# Fitting a minibinder to a TNase-like protein from Calicophoron daubneyi

A loop arginine stands out at this site, flanked along the chain by more arginines and close to a pair of aromatic residues. It belongs to the target, a TNase-like domain-containing protein from Calicophoron daubneyi, which also presents a largely hydrophobic helical surface. The binder is a 92-residue minibinder with two helices.

Target sequence: MPSLVDRFQRFVDNHLQVVRIIPPLLGFSGLFLISKHYYLFTRFRTVSSVPVEVFTRRLRLRGIVRSVEADGEVQVEHIPRLAFFNNSTGASRMPLLLPLTHSEKSVAWMRANLPVNSRVRFVLLGKSDDSTRLIGLVFYRRTLLPFYSDVSKLLLRDGLASLRDVSKNSMPHPELGKYRDVQTKAVKKHKGIWKSKKPNQNIFARAKQFFTR

Starting binder: KSPKERLLEVLLEQMKAFMIFIRILEYMIEEVEEDIEERRLERREEEEDDDDDDDDDDVNEDKELLQILKEFYKFFEEFLIEDIIIIIIIID

In silico complex, binder last:
Amino acid sequence: MPSLVDRFQRFVDNHLQVVRIIPPLLGFSGLFLISKHYYLFTRFRTVSSVPVEVFTRRLRLRGIVRSVEADGEVQVEHIPRLAFFNNSTGASRMPLLLPLTHSEKSVAWMRANLPVNSRVRFVLLGKSDDSTRLIGLVFYRRTLLPFYSDVSKLLLRDGLASLRDVSKNSMPHPELGKYRDVQTKAVKKHKGIWKSKKPNQNIFARAKQFFTR
Amino acid sequence: KSPKERLLEVLLEQMKAFMIFIRILEYMIEEVEEDIEERRLERREEEEDDDDDDDDDDVNEDKELLQILKEFYKFFEEFLIEDIIIIIIIID
């Protein structure tokens, strides 16, 4: 006697493609859309290829340092956040500027602490006025620490660079005040470029401060 | 081929697909969790004495992504468990 189970099995067998494949397809499609929305596998090769959402959402990107130029420009290769396959090409480089005015010691510091092929994190704030360079923040990791350190804050703290008033639209970082505070503390402590280098300049500045109170 | 053998073949193939998706999701979840922890330690190093009401936008986006990935993980895990149960019923 054919059971209800046998009838059900024949029905399922006739519709197996429809009944059983839809959930994996919907799940895969959802994962694909999420991966695309968050740029999880996307590699940015040129400055022009970076979508505006990366700047407005302030996405934290992974990169490899390819060089540090004499003007403080960092040539960075973007690495996708999830790199299931080959993540190292060496072929693409994007010029990245920090929102700082560099001293000679600043560039020397960056070359010592951001060697070629070091892994970094970076956050993009905007593009330069001519759209040939990215403007952003770089984070590097010392081997002893489980986290990344902000290069811009370290350079400001030690008086190796000063915060650059680049473009009003290129510094929309919500913590801008914290960078100004770090610089102000470095100025008060006479760090690096804020040191008194000549007596007449120090005397004139102190006298001006007293007379202009 | 018998109907039971065809159903078993389809379920085993689906189970393989779900296991692959679960492994991918475990990797993705682990990477996002590491990034969130990295940011938490970074902020703790900055010696902030403020409370936690001023989270960065990039951390909040990662928390949203993490939640979405965990929901997908649960979705595939539930279907994998269903396939396992049906296979056990067929064998017994």
């Amino acid at each position: 006697m054919p059971s209800l189970v046998d009838r059900f099995q024949r029905f399922v067998d006739n519709h197996l493609q429809v009944v059983r494949i839809i959930p994996p397809l919907l799940g895969f499609s959802g994962l694909f859309l999420i991966s695309k929305h968050y740029y999880l596998f996307t590699r940015f090769r040129t400055v022009s290829s970076v979508p505006v959402e990366v700047f407005t959402r302030r996405l934290r990107l992974r990169g490899i340092v390819r060089s540090v130029e004499a003007d403080g420009e960092v040539q960075v290769e973007h690495i996708p956040r999830l790199a299931f396959f080959n993540n190292s090409t060496g072929a693409s480089r994007m010029p990245l500027l920090l929102p700082l005015t560099h001293s000679e010691k600043s560039v020397a510091w960056m070359r010592a602490n951001l060697p070629v092929n070091s892994r970094v994190r970076f956050v993009l704030l905007g593009k330069s006025d001519d759209s040939t360079r990215l403007i952003g923040l770089v984070f590097y990791r010392r081997t002893l620490l489980p986290f990344y350190s902000d290069v811009s804050k370290l350079l400001l703290r030690d008086g190796l660079a000063s915060l650059r008033d680049v473009s009003k639209n290129s510094m929309p970082h919500p913590e801008l005040g914290k960078y100004r505070d770090v610089q102000t503390k470095a100025v008060k402590k006479h760090k690096g470029i804020w040191k008194s280098k000549k007596p007449n300049q120090n005397i004139f500045a102190r006298a001006k401060q007293f007379f202009t109170r | 081929k018998s109907p039971k053998e065809r159903l078993l073949e389809v379920l085993l193939e689906q189970m393989k697909a779900f296991m692959i998706f679960i492994r991918i999701l475990e990797y993705m979840i682990e990477e996002v969790e590491e990034d969130i922890e990295e940011r938490r330690l970074e902020r703790r190093e900055e010696e902030e004495d403020d409370d936690d009401d001023d989270d960065d936008d990039d951390v909040n986006e990662d928390k949203e992504l993490l939640q979405i990935l965990k929901e997908f993980y649960k979705f595939f895990e539930e279907f994998l468990i269903e396939d396992i149960i049906i296979i056990i019923i067929i064998i017994d």

All structures and changes in binding described here are computed, not measured. Each design is compared with the parent sequence, the best one up to that point.

## F18W + L41F + F76L

Q: What happens when two hydrophobic side chains grow and another shrinks?

A: Predicted affinity is lower, so the parent sequence stays. Binder Trp18 adds target Pro23 to its Pro24 contact, but Phe41 loses target Pro146, keeping only Phe147. The shorter Leu76 no longer reaches target Gly27 and Leu31. Lost hydrophobic contact may be the cost, though no substitution is isolated.

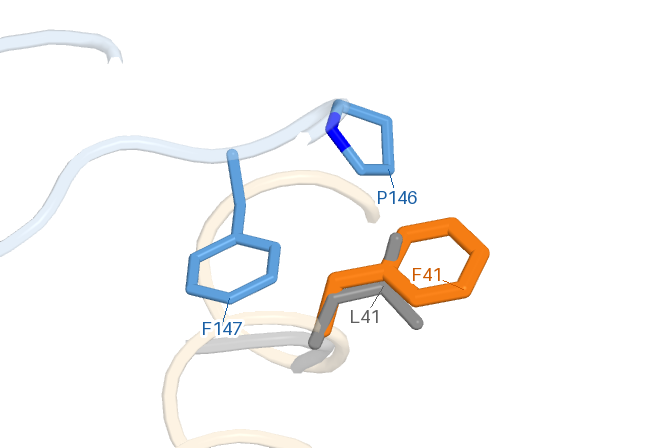
L41F beside target Pro146 and Phe147, with the old side chain gray, the new one orange and target residues blue. The close-ups each come from a single predicted structure, whose polar contacts are dashed; the description keeps to bonds found in a majority of the models.

## E42F + F72Y + F79Y

Q: How do three new aromatic side chains fare?

A: Predicted affinity is about the same, and none is kept. Binder Phe42 gives up the salt bridge to target Arg60 and lies against Phe147, Ser149 and Asp150. Tyr72 hydrogen-bonds to the backbone of target Leu26 and Gly27, while Tyr79 stays on target Pro23. Gains and losses may cancel.

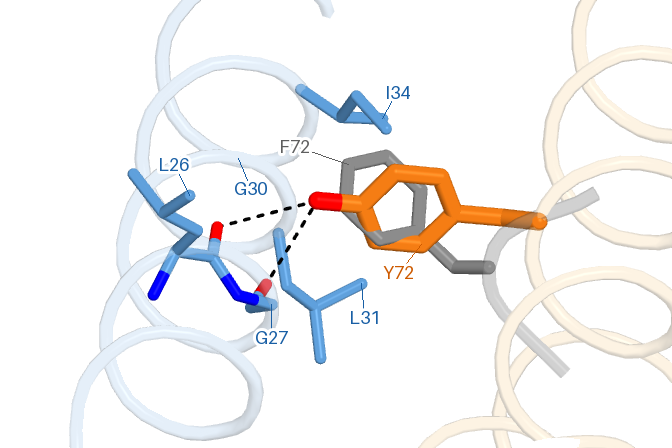
F72Y with target Leu26, Gly27, Gly30, Leu31 and Ile34.

## V32A + E45H + E64K

Q: What follows from trimming a valine and replacing two glutamates?

A: The design has lower predicted affinity and is dropped. Binder His45 still meets target Phe147, and positions 32 and 64 still only graze target Arg81 and Tyr38. Binder Glu31 loses target Leu82. The contacts explain little, although making the binder less negative could be unfavorable near an arginine-rich surface.

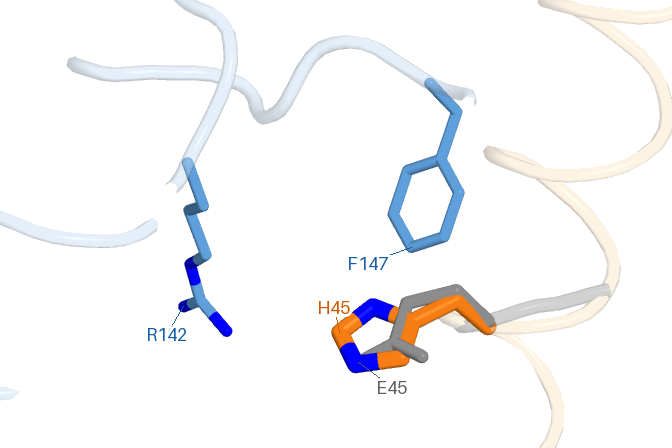
E45H near target Arg142 and Phe147.

## F75W

Q: Does a larger ring at binder position 75 matter?

A: Predicted affinity hardly moves, so Phe75 stays. Tryptophan turns a glancing approach into contact with target Pro23, Leu26 and Gly27. However, binder Phe72 loses target Ile34, which may offset the gain.

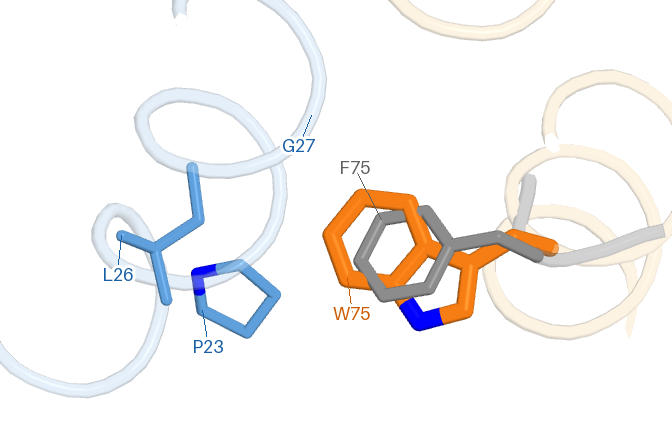
F75W with target Pro23, Leu26 and Gly27.

## Y27F + E46A + D58N

Q: What is the effect of removing a hydroxyl and two negative charges?

A: There is little change in predicted affinity, and the parent sequence stands. Binder Phe27 meets target Leu82 and Phe84 as tyrosine does, suggesting that the ring is what counts. Ala46 forfeits the salt bridge to target Lys153, while Asn58 gains a hydrogen bond to the backbone of target Arg58.

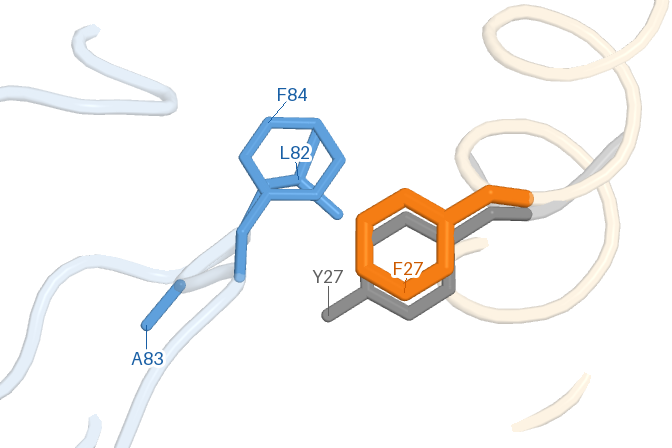
Y27F beside target Leu82, Ala83 and Phe84.

## I24V + D58A + F79W

Q: How does the binder respond to two smaller side chains and a larger one?

A: Its predicted affinity is similar, and the substitutions are set aside. Binder position 24 has no stable target contact either way, and position 58 remains marginal. Trp79 loses the contact phenylalanine makes with target Pro23, so a bigger ring need not touch more.

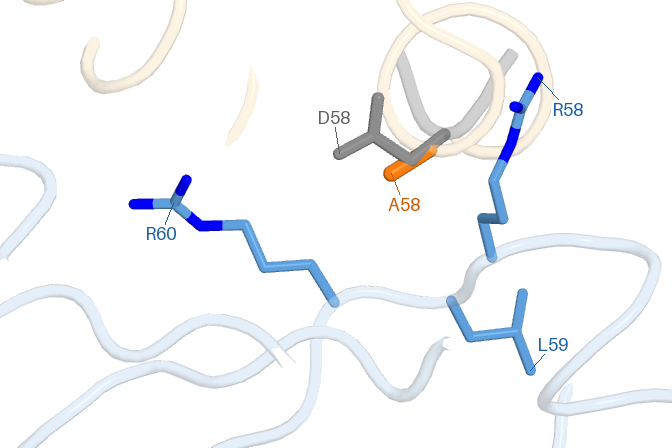
D58A near target Arg58, Leu59 and Arg60.

## E45A

Q: What if binder Glu45 is cut back to a methyl group?

A: Predicted affinity stays level, and Glu45 is retained. Alanine still touches target Phe147, so this contact apparently needs neither a long side chain nor a charge.

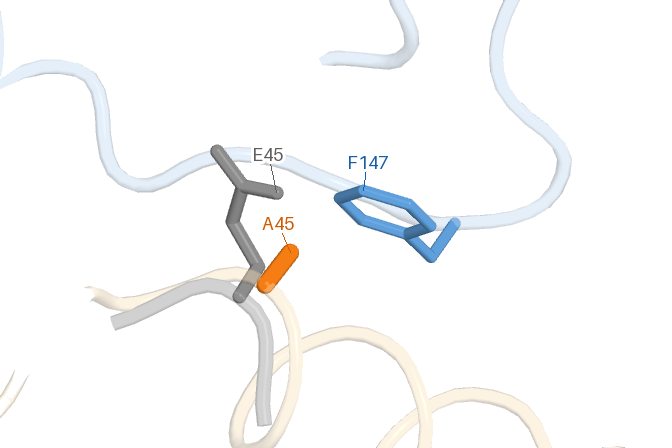
E45A beside target Phe147.

## F21L

Q: How does leucine compare with phenylalanine at binder position 21?

A: Predicted affinity is higher, and Leu21 enters the parent sequence. Phenylalanine touches only target Phe28, whereas leucine reaches Gly27, Phe28 and Leu31. Nearby, binder Gln14, Ile20 and Ile24 gain contact with target Pro24, Phe28 and Leu31, respectively. The smaller, branched side chain probably lets the helices fit more closely, and as a lone substitution it earns the credit.

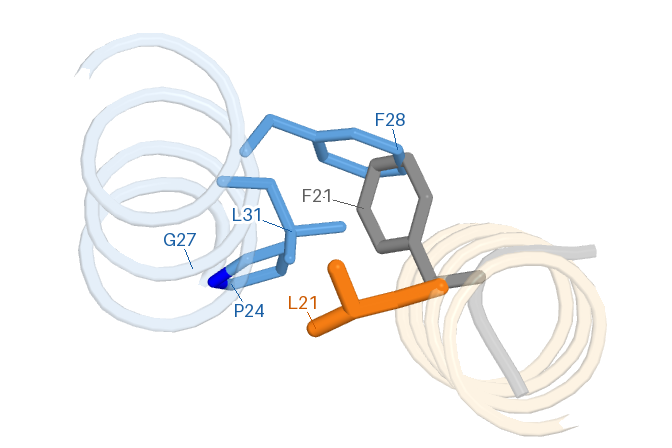
F21L with target Pro24, Gly27, Phe28 and Leu31.

## D51E

Q: Does lengthening an acidic side chain in the binder's loop make a difference?

A: Predicted affinity is essentially unchanged, so Asp51 remains. Neither residue holds a contact with the target, and the charge is the same.

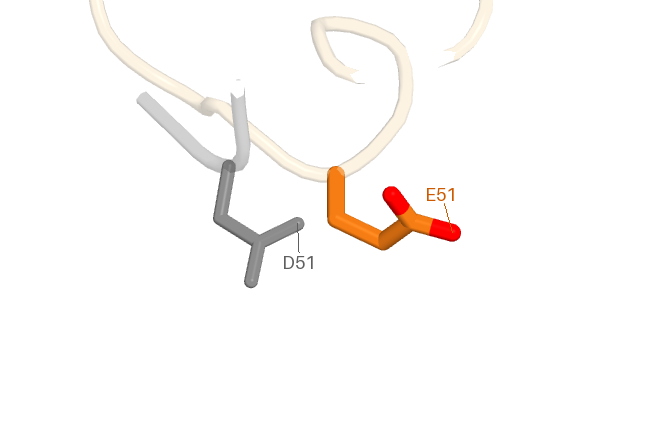
D51E, with the old binder laid onto the new pose and no target residue close enough to draw.

## E13F + A17Q + D35T

Q: What comes of exchanging two acids and enlarging an alanine?

A: The design matches the parent sequence in predicted affinity and is not adopted. Binder Phe13 finds target Ile21, and Gln17 keeps target Pro24. Thr35 trades salt bridges with target Arg62 and Arg81 for a hydrogen bond to Arg81. New hydrophobic contact may compensate for weaker charge pairing.

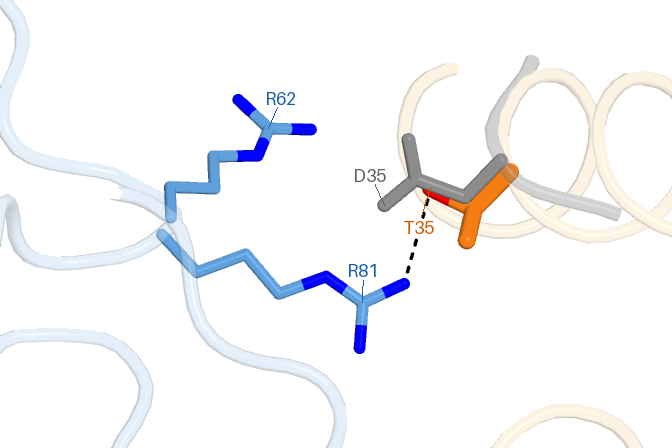
D35T near target Arg62 and Arg81.

## F18Y

Q: What does a hydroxyl on binder Phe18 do?

A: It leaves predicted affinity about where it is, and Phe18 stays. Both rings rest against target Pro23 and Pro24, and the hydroxyl finds no hydrogen-bond partner on the target.

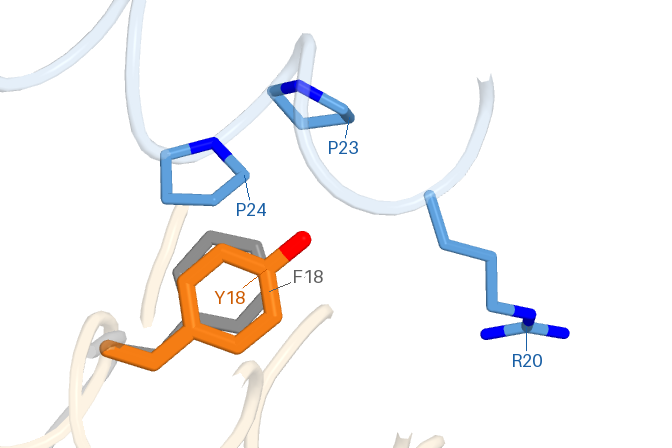
F18Y with target Arg20, Pro23 and Pro24.

## A17V + D52S + D83Y

Q: How does the binder take a larger residue at 17 and two fewer aspartates?

A: Lower predicted affinity rules this design out. Binder Val17 adds target Phe28 to its Pro24 contact, but binder Phe18 and Ile20 lose Pro24 and Phe28, respectively. Ser52 gives up a salt bridge to target Lys178, and Tyr83 only brushes target Pro23. Valine's branching may disturb its neighbors, but any of the three could be responsible.

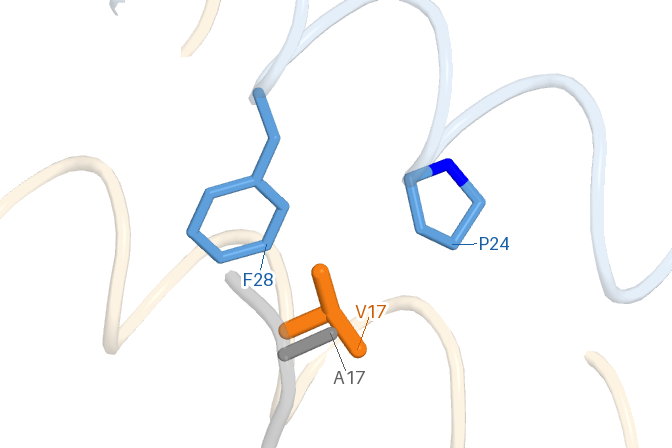
A17V beside target Pro24 and Phe28.

## A17Q

Q: What does glutamine at binder position 17 do alone?

A: Predicted affinity is comparable, and Ala17 is kept. Glutamine touches target Pro24 just as alanine does, so added size is not in itself a problem here. Binder Asp52 loses its salt bridge to target Lys178 without evident cost, which argues against that loss alone explaining the previous design.

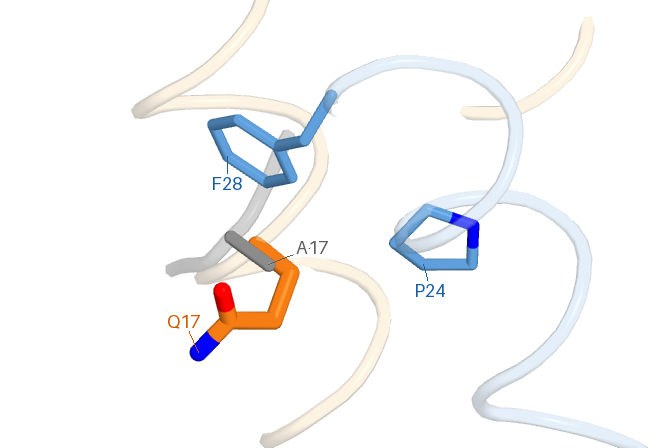
A17Q beside target Pro24 and Phe28.

## M28Q + E45N + I68L

Q: What results from two amides and an isoleucine-to-leucine swap?

A: The result is lower predicted affinity, and the parent sequence holds. Binder Met28 spans target Leu31 and Leu82, but Gln28 keeps only Leu82. Asn45 and Leu68 preserve their contacts with target Phe147 and Ile34. A polar amide between two leucines is the likeliest liability, though it is not tested alone.

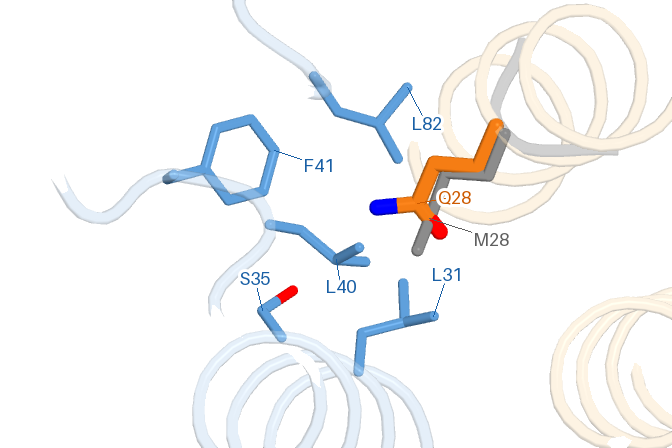
M28Q with target Leu31, Ser35, Leu40, Phe41 and Leu82.

## E31H + V32I + E64H

Q: What do two histidines and an isoleucine change?

A: Predicted affinity shows no clear shift, and nothing is carried forward. Binder His31 loses the salt bridge to target Arg62 but stays against Leu82, while positions 32 and 64 remain peripheral. That bridge seems dispensable in this combination.

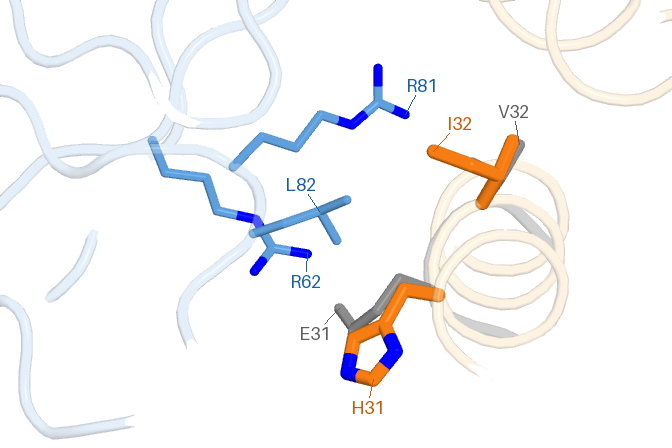
E31H + V32I near target Arg62, Arg81 and Leu82.

## V10T + D56P + F72H

Q: How do a threonine, a loop proline and a histidine fare together?

A: Together they give higher predicted affinity, and all three join the parent sequence. Binder His72 hydrogen-bonds to the backbone of target Gly27 and lies against Gly27 and Gly30, where the absence of side chains leaves backbone accessible. Binder Leu69 takes over the contact with target Ile34, while Ile68 gains target Tyr38 and Phe76 gains target Leu26. Thr10 keeps target Arg20 but loses Gln17, and Pro56 skims target Glu175.

The smaller ring may let the second helix settle better. Yet Tyr72 also bonds to that backbone in a design with no predicted gain, and no substitution here can be credited separately.

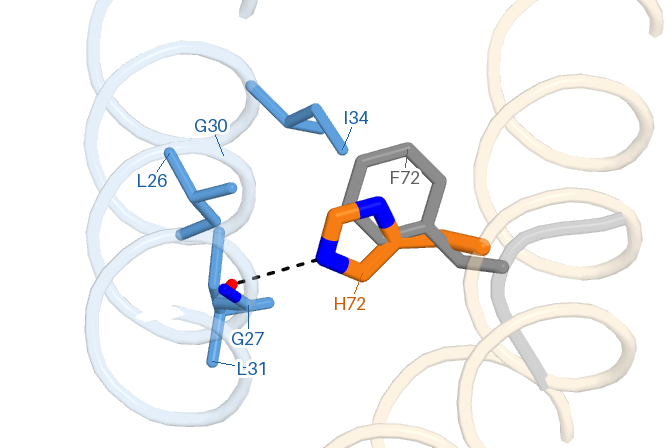
F72H with target Leu26, Gly27, Gly30, Leu31 and Ile34.

## I86T

Q: Does a polar residue at binder position 86 alter anything?

A: Predicted affinity is much the same, so Ile86 stays. Isoleucine only grazes target Arg20 and threonine makes no lasting contact, so little appears to be at stake.

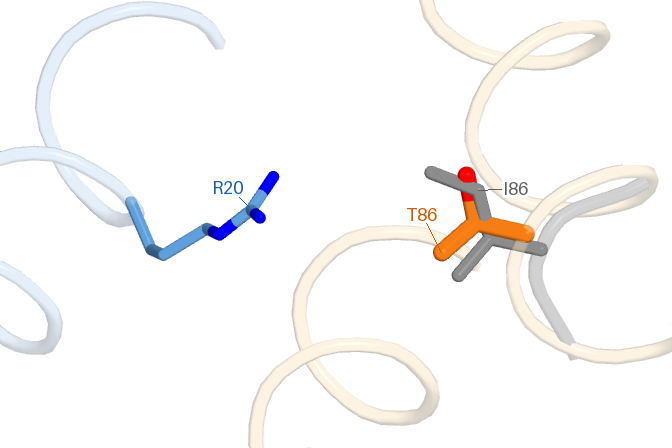
I86T near target Arg20.

## The resulting binder

The best design carries V10T + F21L + D56P + F72H. Its predicted affinity is far higher than that of the starting binder, and its interface is modelled with confidence.

Final binder: KSPKERLLETLLEQMKAFMILIRILEYMIEEVEEDIEERRLERREEEEDDDDDDDPDDVNEDKELLQILKEHYKFFEEFLIEDIIIIIIIID

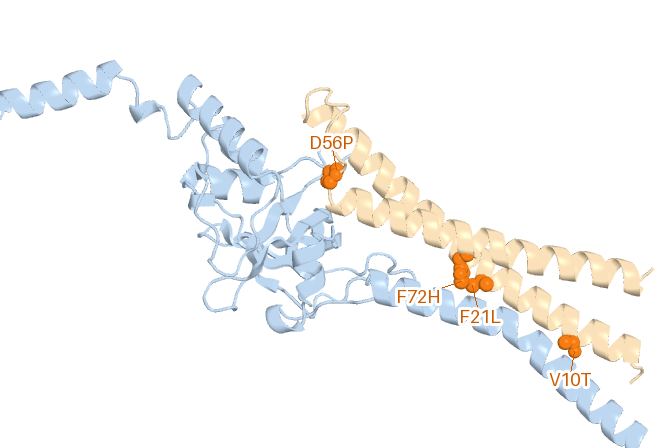
The whole final complex, with the target pale blue, the binder pale orange and side chains that differ from the start as orange spheres.

## What this target wants

The predictions favor a close hydrophobic fit along the target helix from Pro23 to Tyr38. The clearest preference is leucine over phenylalanine at binder position 21, facing target Gly27, Phe28 and Leu31. Binder Phe18, Met28, Leu65, Ile68, Leu69 and Phe76 extend this surface. A small, hydrogen-bonding ring at binder position 72 appears to suit the target's glycines, although His72 is supported only together with Thr10 and Pro56.

At the target's loops, the favored design keeps an aromatic ring at binder position 27 against target Leu82 and Phe84, and Leu41 against target Pro146 and Phe147. Binder Glu31, Asp35, Glu38, Glu42, Asp57, Glu61 and Asp62 pair with the target's arginines, though several salt bridges can be traded away without a net predicted loss.

The predictions give no reward for extra bulk alone at binder positions 17, 18 or 75, or for the lone substitutions at 45, 51 and 86. On the weaker evidence of combined substitutions, they advise against valine at 17, a polar residue at 28 and a shorter side chain at 76, each of which accompanies lost hydrophobic contact.